The target is a metallophosphoesterase family protein from Cohaesibacter, possibly a single domain of it, and the binder is a 116-residue nanobody.

Target sequence: MSSGIMQSATNLMQGTGGRPRWVLDVQPEDVYAIGDIHGCLDLLLLLEEQIFAEVEERASPALIVYVGDLVDRGPDSKGVIDHCLHAPLPQNVERLVLCGNHDLTYSEFLMQPSLSSPWIGWGGLATLASYGIDLEDFRRTGLPESALFRWLAERIPAEHMAFIAGLPAALTMPKAHIVHAGLRHDTPMQEQTVRDLMWSRDQFLVEEPASDRLIIHGHTPFNKPEIGPGRIGIDTGAVYGNALTAIHLRGESYRFLEVPAAKD

Starting nanobody: QVQLVESGGGLVQPGGRLRLSCAASGFTFPISDMQWYRQSPGTERELVAAIDWLDGYTDYGDSVKGRFTISRDNAKTTVYLEMNSLKPEDTATYYCSAIENGKRYWGRGTQVTVSS

The site is built mainly from loops and helices. It includes the target's charged R73, R195, R201 and D202, its aromatic W122, W199 and Y240, and a loop running through P221, F222 and N223. Numbering is sequential along each chain, with no antibody scheme, and every edit is to the binder. All structures and effects here come from prediction, and real binding may differ.

Problem. Binder Q35 hydrogen-bonds to target D202, I99 packs against target R201, and the binder's CDR3 residue N101 hydrogen-bonds to target N223. How do Q35H, I99T and N101F fare together?

Solution. The predicted effect is negative, and the binder has no reliable placement. Losing two hydrogen-bonding amides may matter, but no single edit can be blamed.

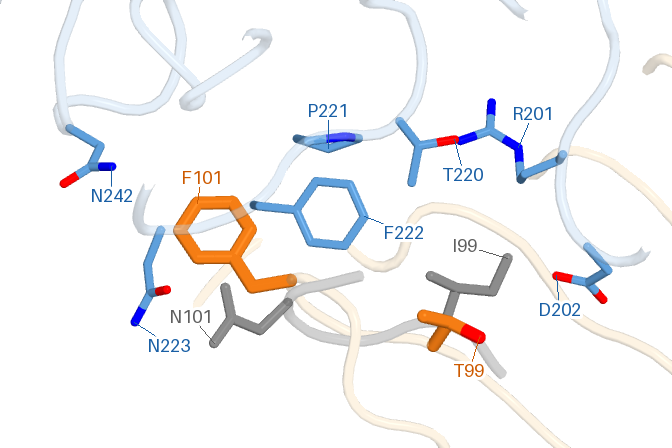
N101F and I99T near target R201, D202 and N223, with old side chains gray, new ones orange and target residues blue. Each close-up shows one of several predicted models, with close polar atoms joined by dashes; a bond that most other predictions lack is treated as absent in the text.

Problem. The starting design remains the current lead. Its D59 in CDR2 forms a salt bridge with target R195, and its R104 in CDR3 forms one with target D202. What do D59P and R104S do?

Solution. They are predicted to destabilize the complex, leaving its arrangement uncertain. Neither replacement is charged, so the loss of both ion pairs is a likely cause.

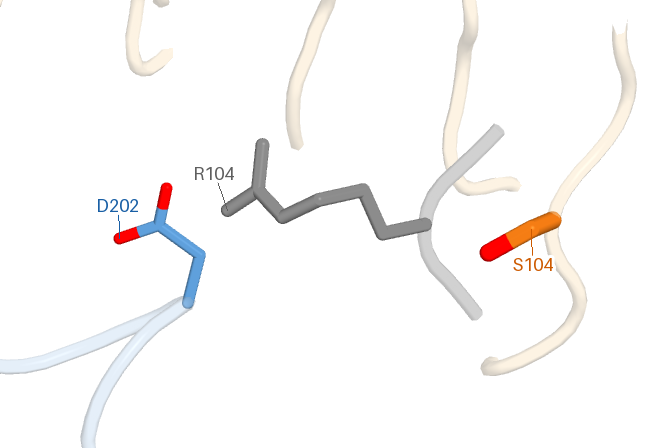
R104S beside target D202.

Problem. In CDR3, I99 rests on target R201 and N101 bonds to target N223. What follows from I99L with N101I?

Solution. This design comes out behind in the prediction, without a dependable pose. Isoleucine's side chain cannot make asparagine's hydrogen bonds, though the reshaping at position 99 may also count.

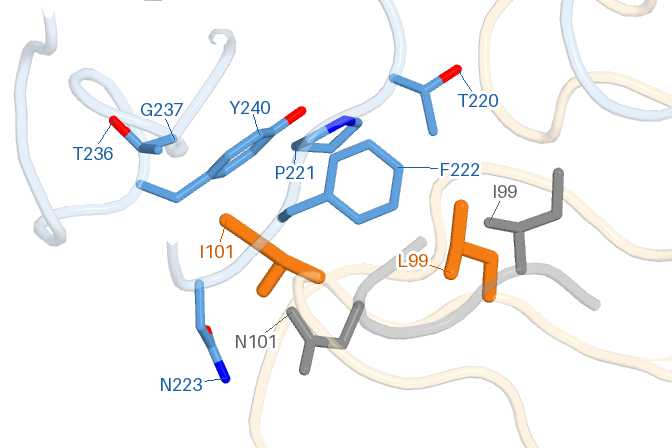
N101I and I99L near target P221, F222 and N223.

Problem. L54 in CDR2 packs against target Y240, while binder N101 bonds to target N223, including its backbone. How does L54Y with N101D compare?

Solution. The predicted effect is negative, and the docking is unresolved. Aspartate cannot donate a hydrogen bond as an amide does, and tyrosine may crowd position 54. Either could be responsible.

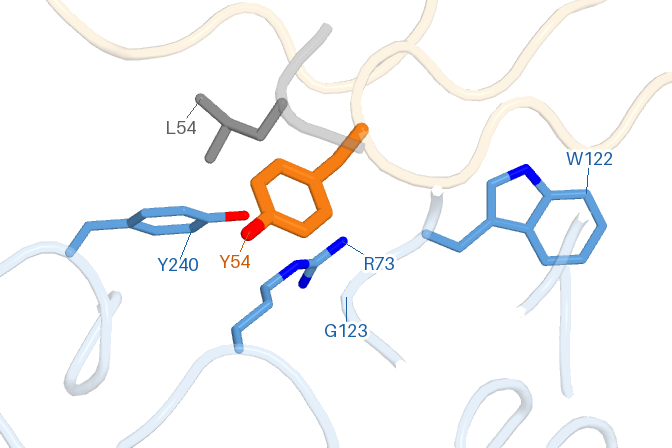
L54Y near target R73, W122 and Y240.

Problem. P30 in CDR1 makes no consistent contact with the target. What does P30I do?

Solution. It is predicted to stabilize the complex and joins the current lead. I30 packs against target P221 and Y240, probably because a branched hydrocarbon suits those two rings. Binder Y57 also gains contact with target R195, and I99 with target D202.

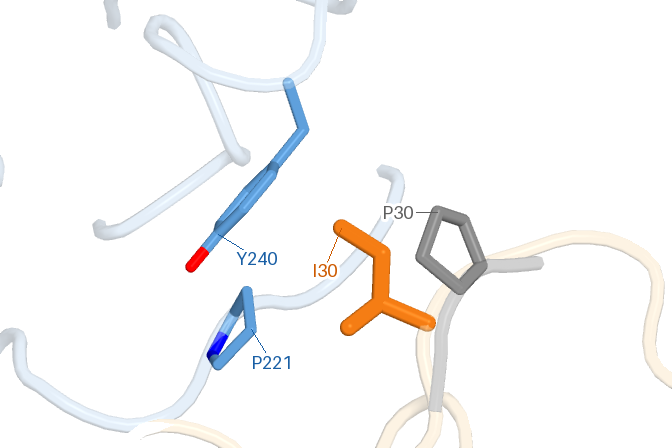
P30I beside target P221 and Y240.

Problem. S32 in CDR1 now lies against target R201, and G102 in CDR3 grazes target F222. What is the effect of S32A with G102A?

Solution. The design falls far behind in the prediction, with no trustworthy pose. One edit removes a hydroxyl and the other restricts the backbone, and this pairing cannot separate them.

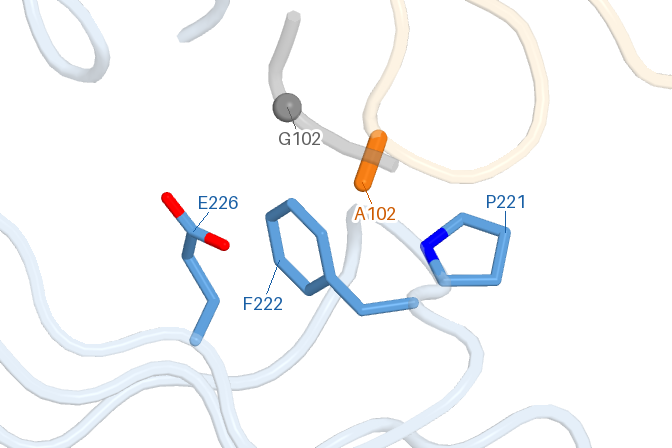
G102A near target P221, F222 and E226.

Problem. Binder G102 only brushes target F222. What does G102A do alone?

Solution. The predicted effect is strongly negative, and the placement is again uncertain. So light a contact does not explain this. Perhaps this version of CDR3 needs glycine's flexibility.

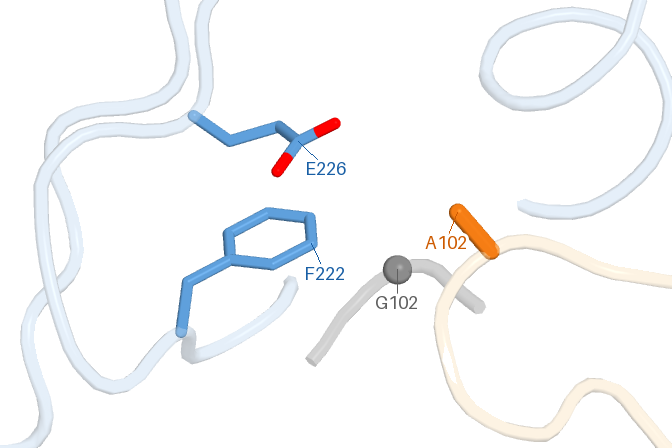
G102A beside target F222 and E226.

Problem. Y57 in CDR2 packs against target W122, R195 and W199. How does Y57D fare?

Solution. It is predicted to destabilize the complex greatly, and no clear pose emerges. Aspartate might seem a partner for arginine, but it probably cannot replace a broad ring among two tryptophans.

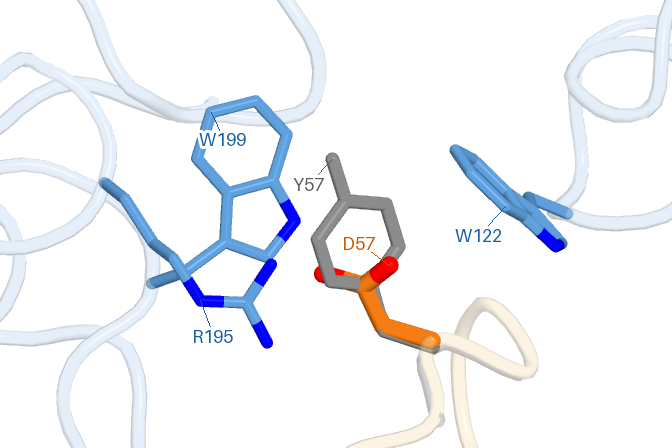
Y57D laid onto the parent design's pose, near target W122, R195 and W199.

Problem. Binder S32 sits against target R201. What happens with S32A alone?

Solution. It comes out far behind in the prediction, lacking a reliable pose. The hydroxyl may support the loop's shape or suit the polar surroundings, though the packing contact alone does not show why.

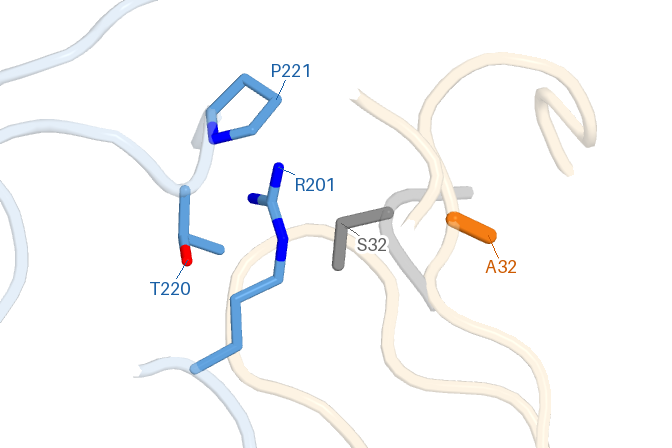
S32A laid onto the parent design's pose, near target R201, T220 and P221.

Problem. D33 in CDR1 forms a salt bridge with target R201, while binder D59 now scarcely reaches target R195. What do D33L and D59E do?

Solution. The predicted effect is positive, and both edits enter the current lead. E59 forms a salt bridge with R195, plausibly thanks to its extra methylene. L33 gives up the R201 bridge and just grazes target D202, and framework Y37 loses its hydrogen bond to D202. Longer reach at 59 or removing an acid near D202 could explain the gain.

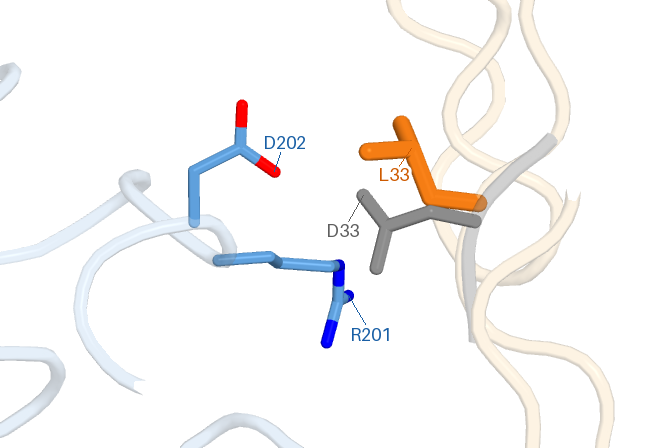
D33L beside target R201 and D202.

Problem. Binder S32 contacts target R201, and L33 lightly touches target D202. How does S32A with the reversion L33D compare?

Solution. The design drops far behind in the prediction, its docking uncertain. S32A was already very costly alone, so this says little about position 33.

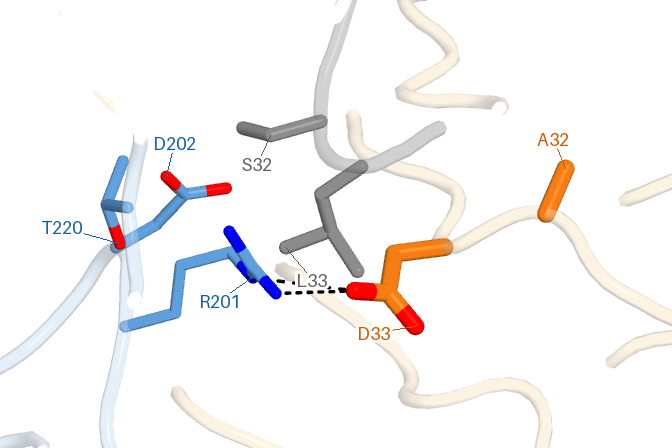
L33D and S32A near target R201, D202 and T220.

Problem. In CDR2, D52 forms a salt bridge with target R201. L54 packs on target R201 and P221, its backbone bonding to target R73, and Y57 leans on target R195. What follows from D52N, L54F and Y57E?

Solution. The predicted effect is strongly negative, with no settled pose. An acid at 57 echoes Y57D, but the lost charge at 52 and added bulk at 54 are also suspects.

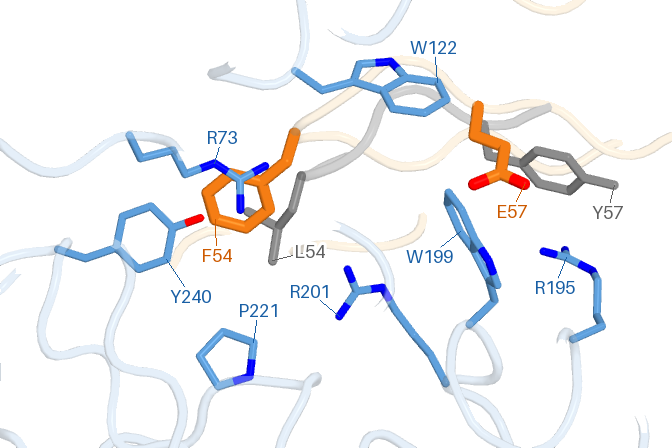
L54F and Y57E laid onto the parent design's pose, near target R73, R195, R201 and P221.

Problem. Binder E59 pairs with target R195, while R104 pairs with target D202 and packs on target L205. What do E59Q and R104H do?

Solution. They are predicted to destabilize the complex severely. The binder shifts, Q59 has no steady partner, H104 makes only a hydrogen bond to D202, and binder D52 stops packing on target R201. Similar size or polarity apparently cannot replace this pair of charges.

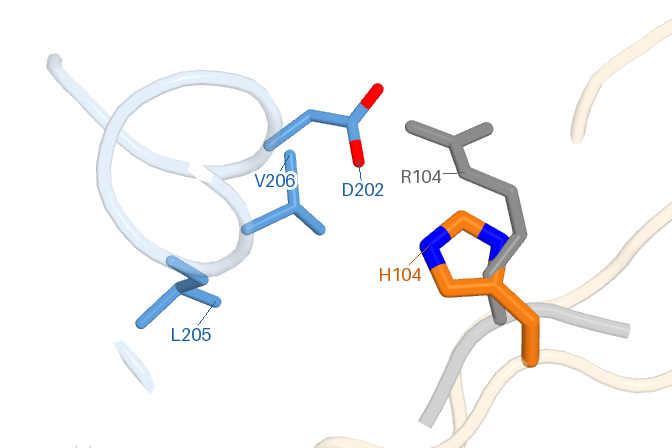
R104H near target D202, L205 and V206.

Problem. W53 in CDR2 has no regular target contact, binder N101 bonds to target N223, and G102 skims target L205 and F222. How do W53L, N101Q and G102A fare?

Solution. They come out ahead in the prediction, and all join the current lead. Q101 keeps the hydrogen bonds to N223 and adds packing on F222. A102 packs against target F222 and E226, Y57 gains a hydrogen bond to target R195, and L53 makes no steady contact. G102A was harmful alone in an earlier lead, so its effect evidently depends on context. The longer amide next door may accommodate it, but no edit is isolated here.

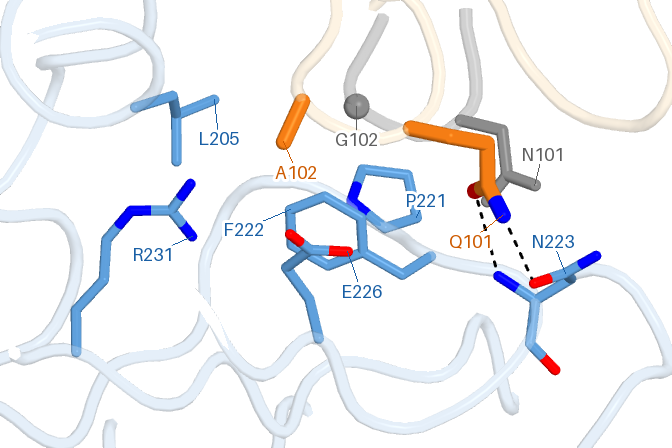
N101Q and G102A near target F222, N223 and E226.

Problem. F29 in CDR1 nestles against target P221, F222, N223 and N242. Binder L33 now packs on target R201 and D202, and D52 pairs with R201. What is the effect of F29Y, L33P and D52N?

Solution. The predicted effect is strongly negative, and the placement is unreliable. A hydroxyl in a snug spot, a proline in the loop or a lost salt bridge could each be the cause.

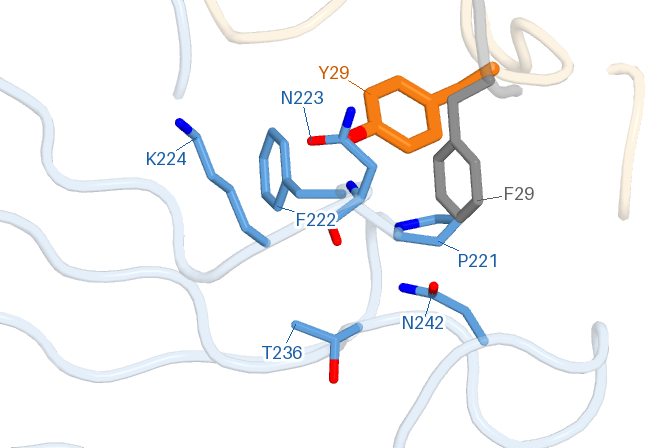
F29Y laid onto the parent design's pose, near target P221, F222, N223 and N242.

Problem. D55 in CDR2 forms salt bridges with target R73 and R201, hydrogen bonds with the target's N101 and H102, and a backbone hydrogen bond with target W122. What does D55N do?

Solution. It comes out far behind in the prediction. N55 keeps the bond to W122 and packs against it, but loses the other partners. Binder Y57 gains contact with W122, while F29 loses target N242. Since the shape hardly changes, the carboxylate's charge and hydrogen-bond acceptors are probably what matter.

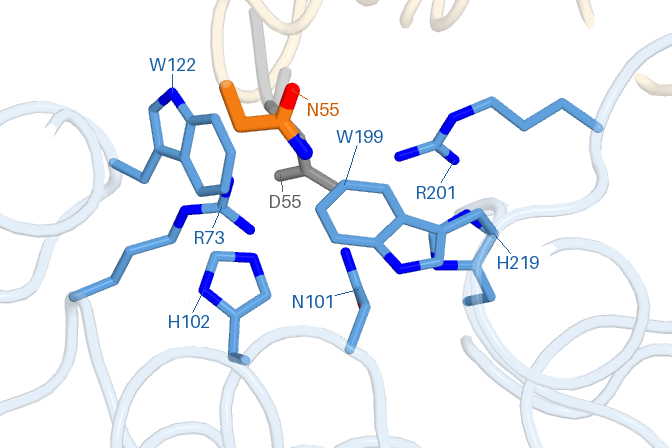
D55N among target R73, N101, H102, W122 and R201.

The best design overall carries P30I, D33L, W53L, D59E, N101Q and G102A. It comes out far ahead of the start in the prediction, with a confidently modelled interface.

Final sequence: QVQLVESGGGLVQPGGRLRLSCAASGFTFIISLMQWYRQSPGTERELVAAIDLLDGYTEYGDSVKGRFTISRDNAKTTVYLEMNSLKPEDTATYYCSAIEQAKRYWGRGTQVTVSS

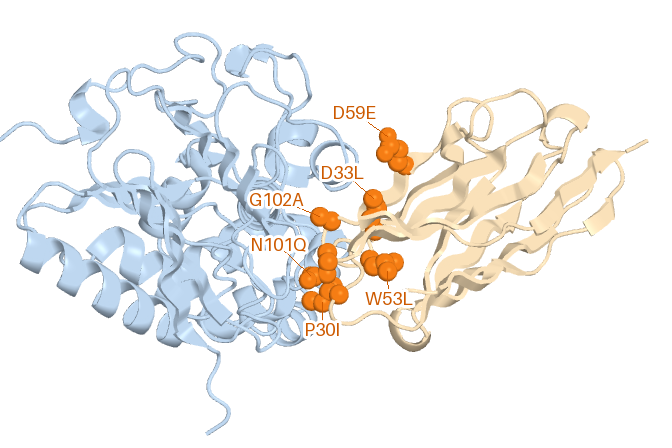
The whole final complex, with the target pale blue, the binder pale orange and side chains that differ from the start as orange spheres.

The predictions favor acids facing this target's arginines: binder D55 between R73 and R201, D52 at R201 and E59 at R195, with binder R104 answering target D202. D55 has the clearest support, since it was changed alone. Binder Y57 supplies a ring against target R195 and W199, and S32 a small polar side chain beside target R201.

Along the target's P221 to N223 loop and Y240, the predictions favor hydrophobic packing from binder F29 and I30, plus an amide at binder position 101 to bond with N223. Leucine at 33 and alanine at 102 are supported only alongside their companion edits.

The changes to avoid are neutralizing D55, putting an acid at 57, removing the hydroxyl at 32 and introducing A102 by itself. Less certainly, because they were tested only in combination, the predictions also disfavor removing the charges at 52, 59 and 104, placing an aromatic ring at 54 and giving up the amide at 101.